# Side-chain substitutions in a minibinder against an AraC-type DNA-binding protein

The target was an AraC-type DNA-binding protein from Eubacteriales, or possibly one domain of it.

Target sequence: MLLRFHENDIESILTKDSTGNSVTEILNYLNRHYQSVTLREAAKHFGYSTSHFSTLIKESTGRTFLQIIRDIKLNQACHALRETSLSNLAICELVGYESPEHFMRTFKKTYGMTPGEYRKKNRE

The binder was a 68-residue minibinder with two helices.

Starting sequence: NRRRERLKQMARDLQRGKQRALEAFVRVFRRGDELGDEGEPTRRAFDAILDAYFAMERIQLRVLRELQ

The site was mostly helical. It included target T24, L27, N28, N31 and R32, a loop carrying target R63, and a stretch from target D71 to R82, together with target T110 and Y111. At the start, binder helix 1 lay against target L14, T24, L27 and R63, while helix 2 reached from target Y111 past N75 and N31 to F5.

All structures and binding effects described here were computed, not measured in experiments. Each step was made on the parent, meaning the best design up to that point, and compared with it.

## Step 1: E57W

Binder E57, on helix 2, only grazed target R32 and was changed to tryptophan. The variant's predicted grip on the target was far looser than before, so the parent stayed. No reliable pose emerged. The bulky indole may not have fitted, but so light an original contact did not explain the size of the loss.

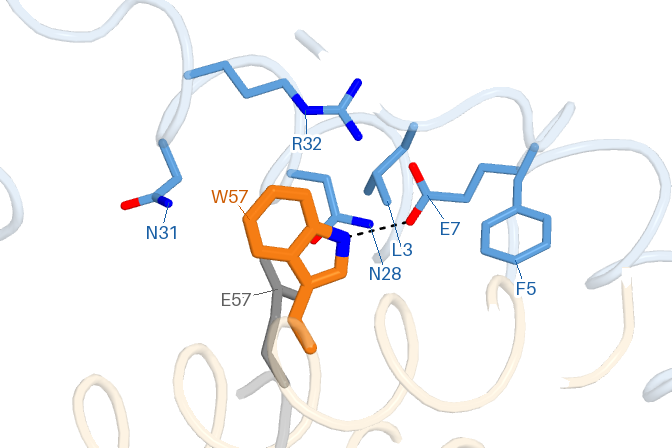
E57W near target N28, N31 and R32, with the old side chain gray, the new one orange and target residues blue. The close-ups each come from a single predicted structure, whose polar contacts are dashed; only those that persist from model to model count as bonds in the text.

## Step 2: D47I and F54L

Two helix 2 residues changed together. Binder D47 had hydrogen-bonded to target Y111 and, through a backbone contact, N75, while binder F54 had packed against target N31, Y34, I72 and Q76. Model output indicated greatly impaired binding, and both substitutions were dropped. The variant could not be placed with confidence. Losing the carboxylate, the aromatic ring or both could have been responsible.

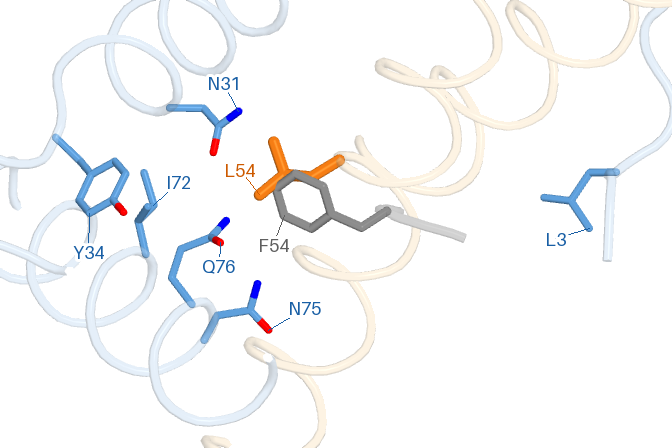
F54L among target N31, Y34, I72 and Q76.

## Step 3: D47S and D51S

Serine replaced both binder D47, the partner of target N75 and Y111, and binder D51, which hydrogen-bonded to target N75 and formed a salt bridge with target R82. Computed scoring placed the variant far below the parent, which was retained. The pose was uncertain. Serine, short and uncharged, probably could not sustain this polar network, though neither substitution was tested alone.

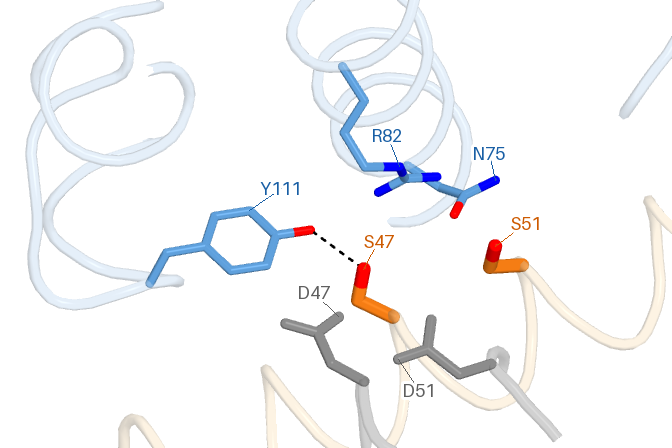
D47S and D51S with target N75, R82 and Y111.

## Step 4: F54Q

Binder F54, seated among target N31, Y34, I72 and Q76, became glutamine. The modelled grip was much looser than the parent's, and the substitution was discarded. No dependable pose was found. This single change suggested that the patch, despite its amide groups, favored a broad nonpolar ring over a flexible polar chain.

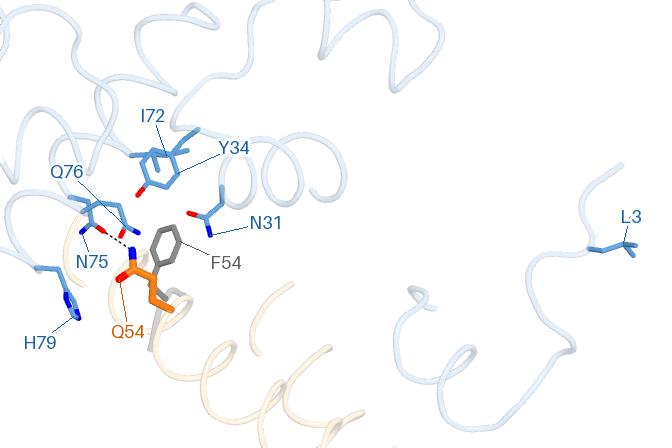
F54Q surrounded by target N31, Y34, I72 and Q76.

## Step 5: Y53W

Binder Y53, on helix 2, hydrogen-bonded to target N28 and rested on target N31. With tryptophan there, the model reported greatly improved binding, and the variant became the parent.

Binder W53 packed against target N31 and R32, without the hydrogen bond. The pose shifted: binder E57 gained a salt bridge with target R32, binder R43 moved away from the like charge of target R70, and binder L64 left target I13. The wider ring and better charge pairing probably both contributed.

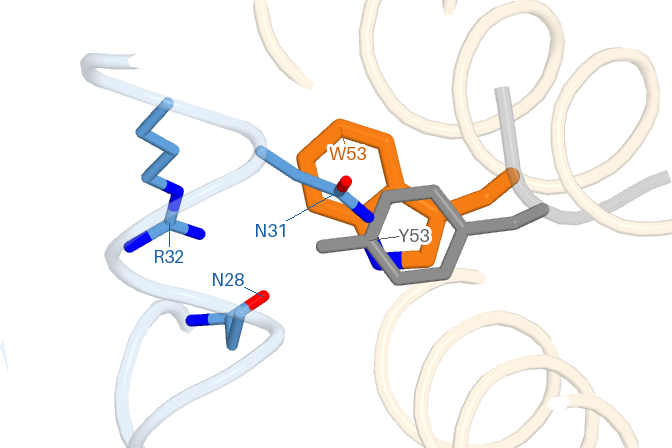
Y53W beside target N28, N31 and R32.

## Step 6: R43K

Binder R43, on helix 2, formed a salt bridge with target D71 and lay against target T110 and Y111. Scoring put the lysine variant's predicted binding far below that of the parent, which stood. In a shifted pose, binder K43 kept only target T110. Positive charge alone seemed insufficient, and arginine's reach and flat guanidinium group likely let it engage the acid and the aromatic ring together.

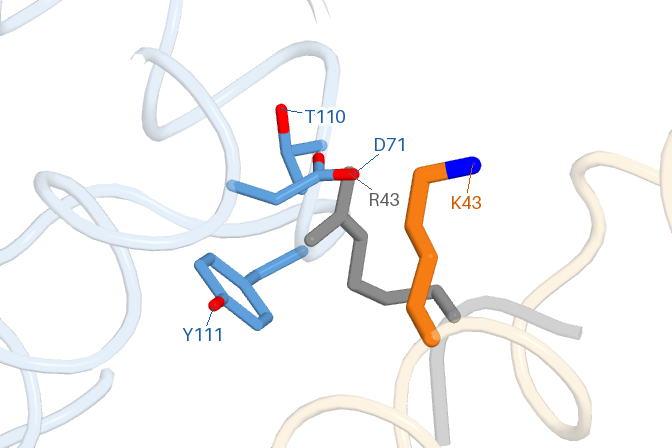
R43K with target D71, T110 and Y111.

## Step 7: K8E

Binder K8, on helix 1, had no persistent target contact, and glutamate reversed its charge. The expected grip was neither appreciably tighter nor looser, so lysine stayed. Binder E8 also found no steady partner, which probably explained the indifference to charge.

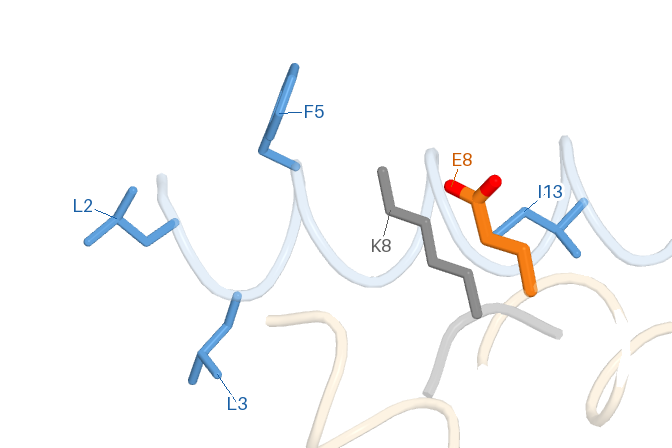
K8E with target L2, L3, F5 and I13.

## Step 8: L50D

Binder L50, in the middle of helix 2, packed against target I72 and N75. Model output for aspartate showed impaired binding, and it was not kept.

Binder D50 hydrogen-bonded to target N75 but lost the packing. The pose moved, and binder D47 lost its hydrogen bonds to that same asparagine. New contacts, including one from binder F46 to target I72, apparently did not offset this disruption and the cost of a charge beside a nonpolar residue.

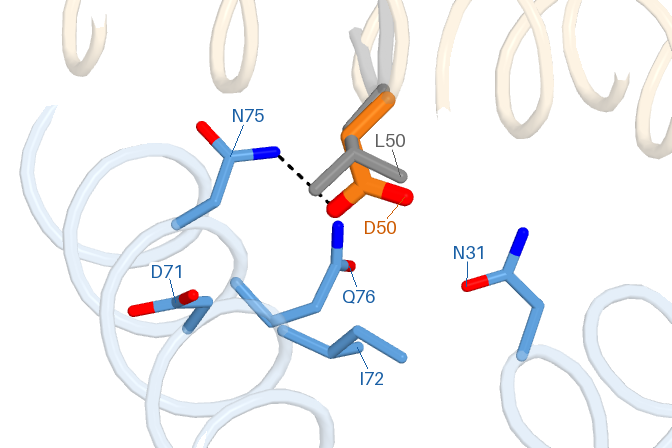
L50D near target D71, I72, N75 and Q76.

## Step 9: W53H

Binder W53, lying on target N31 and R32, was changed to histidine. Computed scoring ranked the variant far below the parent, and tryptophan remained.

Binder H53 hydrogen-bonded to target N28, as tyrosine had, but gave up the packing. As the pose shifted, binder L22 lost target L27 and N28, although helix 1 made new contacts elsewhere. Across tyrosine, histidine and tryptophan, a broad ring surface appeared to matter more than that hydrogen bond.

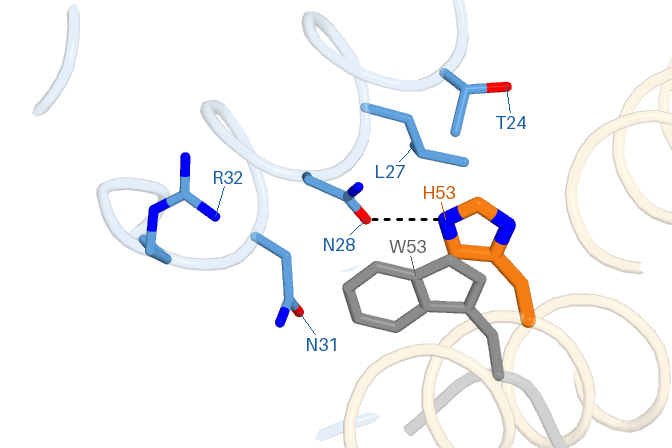
W53H beside target N28, N31 and R32.

## Step 10: G32A and F46I

Binder G32, on helix 1, had no steady target contact, while binder F46, on helix 2, packed against target R63 in this parent. With alanine and isoleucine in their places, the predicted grip was tighter, and both were carried forward.

Binder A32 still had no partner, and I46 only brushed target R63 and D71. Farther away, binder R4 gained a hydrogen bond to target H6, and binder K8 a salt bridge with target D9. Alanine may have steadied the helix, but the local contacts did not explain the gain, and neither substitution could be credited alone.

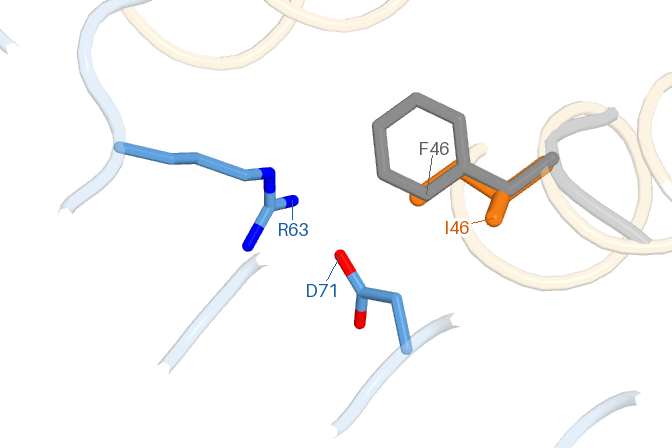
F46I with target R63 and D71.

## Step 11: F25L

Binder F25, on helix 1, rested against target L27 and was reduced to leucine. The model returned improved binding, making this the new parent. Binder L25 scarcely reached target L27, and contacts with target H6, I10 and I13 were lost elsewhere. A smaller side chain might have eased the fit, but the contacts offered no clear explanation.

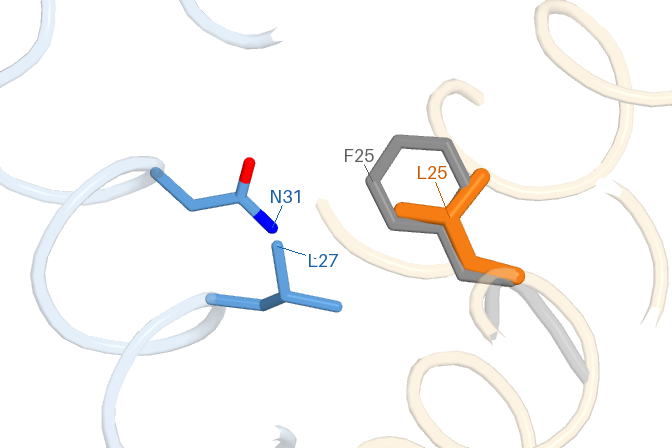
F25L near target L27 and N31.

## Step 12: E57W

Tryptophan again replaced binder E57, which by now formed a salt bridge with target R32. Scoring left the variant far below the parent in predicted binding, and it was set aside. No trustworthy pose resulted. Losing the charge pair plausibly hurt, but step 1 had fared similarly without an established bridge, so tryptophan's bulk may also have been at fault.

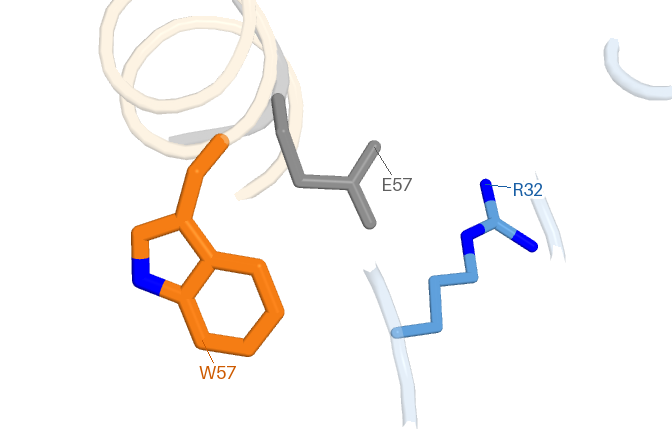
E57W, overlaid on the parent's pose, with target R32.

## Step 13: D47T

Binder D47 hydrogen-bonded to target N75 and Y111 and also packed against that tyrosine. With threonine there, the computed grip was far looser, so aspartate was retained. The binder had no well-defined placement. This isolated substitution agreed with steps 2 and 3, suggesting that a small hydroxyl side chain could not stand in for the carboxylate as a hydrogen-bond acceptor.

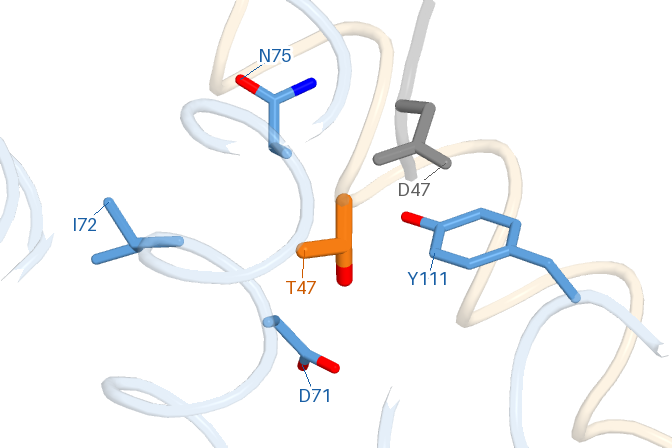
D47T, overlaid on the parent's pose, with target D71, I72, N75 and Y111.

## Step 14: E23L

Binder E23, on helix 1, made only glancing contact with target T24. Model output for leucine showed essentially unaltered binding, and the parent stayed. Binder L23 packed against target T24, and additions elsewhere included a salt bridge from binder D33 to target K58. The extra contacts brought no evident benefit, perhaps because they were peripheral.

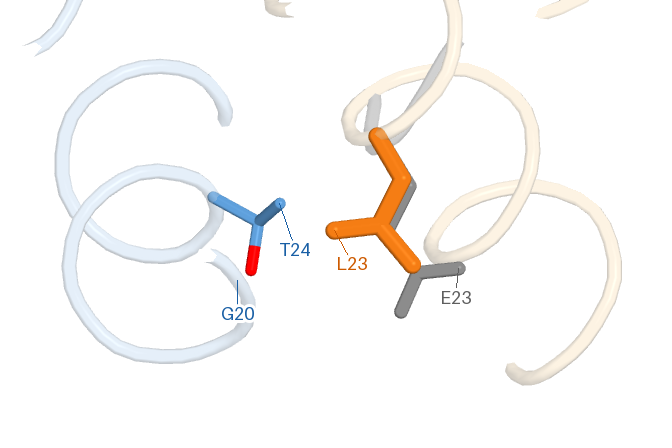
E23L near target G20 and T24.

## Step 15: E38D

Binder E38, in the loop between the helices, formed a salt bridge with target R63 and was shortened to aspartate. Computed scoring placed the variant about level with the parent, and it was not adopted. Binder D38 preserved the bridge, so the loop seemed able to accommodate either acid.

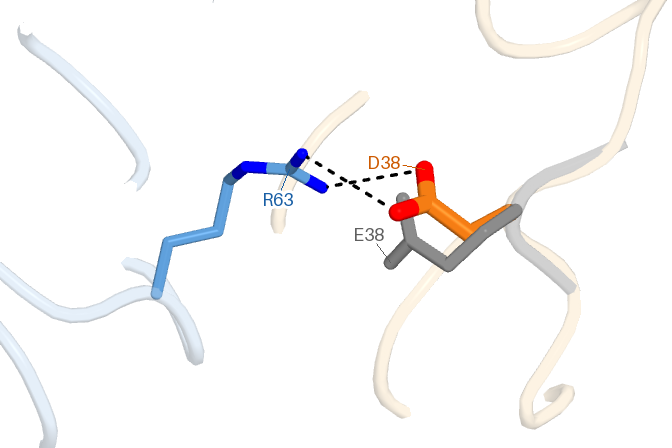
E38D with target R63.

## Step 16: K8L and E38D

Binder K8, without a steady partner in this parent, became leucine, while binder E38, paired with target R63, again became aspartate. The predicted grip was much the same, and neither substitution was kept. The salt bridge persisted, binder L8 grazed target I13, and binder A11 and R12 settled against that residue too. Packing at this end of helix 1 appeared to add little.

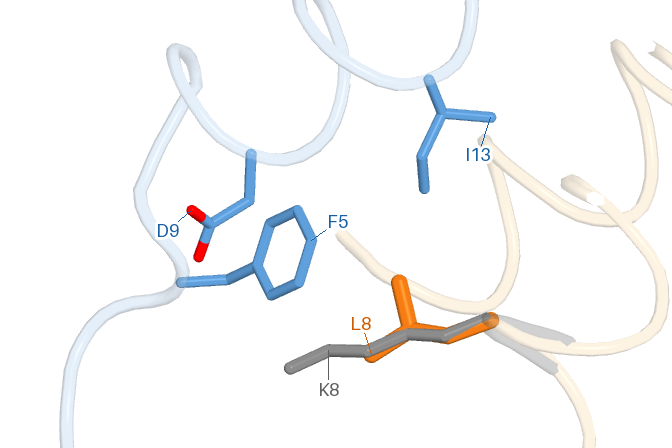
K8L with target F5, D9 and I13.

## Step 17: F29W

Binder F29, on helix 1, packed against target T61, R63 and I68 and was enlarged to tryptophan. The model indicated roughly unchanged binding, leaving the parent in place. Binder W29 held those contacts, reached target L27 and hydrogen-bonded to target D71. The cost of stripping water from the polar groups may have cancelled any gain.

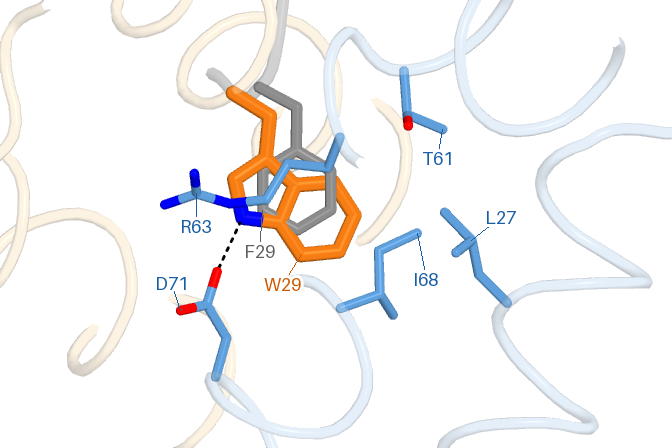
F29W among target L27, T61, R63, I68 and D71.

## Step 18: F29M

The same binder F29, against target T61, R63 and I68, was changed to methionine. Scoring put predicted binding about level with the parent's, so phenylalanine remained. Binder M29 touched target L27, T61 and R63, and binder R30 gained contacts with target S60 and T61, while binder R43 lost its hydrogen bond to target Y111. Position 29 seemed to accept large nonpolar side chains of differing shapes.

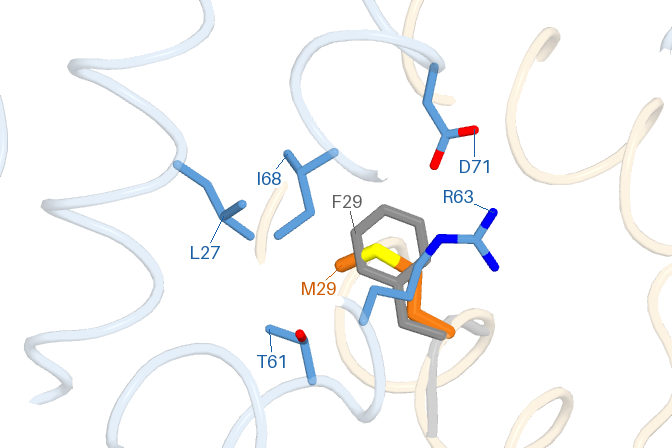
F29M among target L27, T61, R63, I68 and D71.

## The best design and what the target favored

The best design came from step 11 and carried F25L, G32A, F46I and Y53W. Its predicted binding was far better than the start's, and its interface was modelled with confidence.

Final sequence: NRRRERLKQMARDLQRGKQRALEALVRVFRRADELGDEGEPTRRAIDAILDAWFAMERIQLRVLRELQ

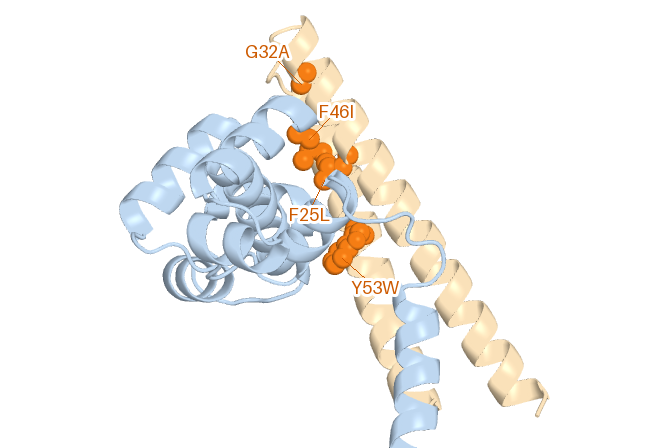
The whole final complex, with the target pale blue, the binder pale orange and side chains that differ from the start as orange spheres.

The predictions favored an interface carried by binder helix 2. Its polar side chains were arginine at 43 against target D71 and Y111, aspartate at 47 against target N75 and Y111, and glutamate at 57 facing target R32. Binder D51 paired with target R82 but was never changed alone. For packing, the predictions preferred leucine at 50 on target I72, tryptophan at 53 across target N31 and R32, and phenylalanine at 54 beside target Y34 and I72.

They also favored leucine at binder position 25, and alanine at 32 combined with isoleucine at 46. Binder positions 8, 23, 29 and 38 tolerated the substitutions tried, and added contacts there gave no predicted advantage. The models argued against lysine at 43, removing the carboxylate at 47, aspartate at 50, smaller rings at 53, glutamine at 54 and tryptophan at 57.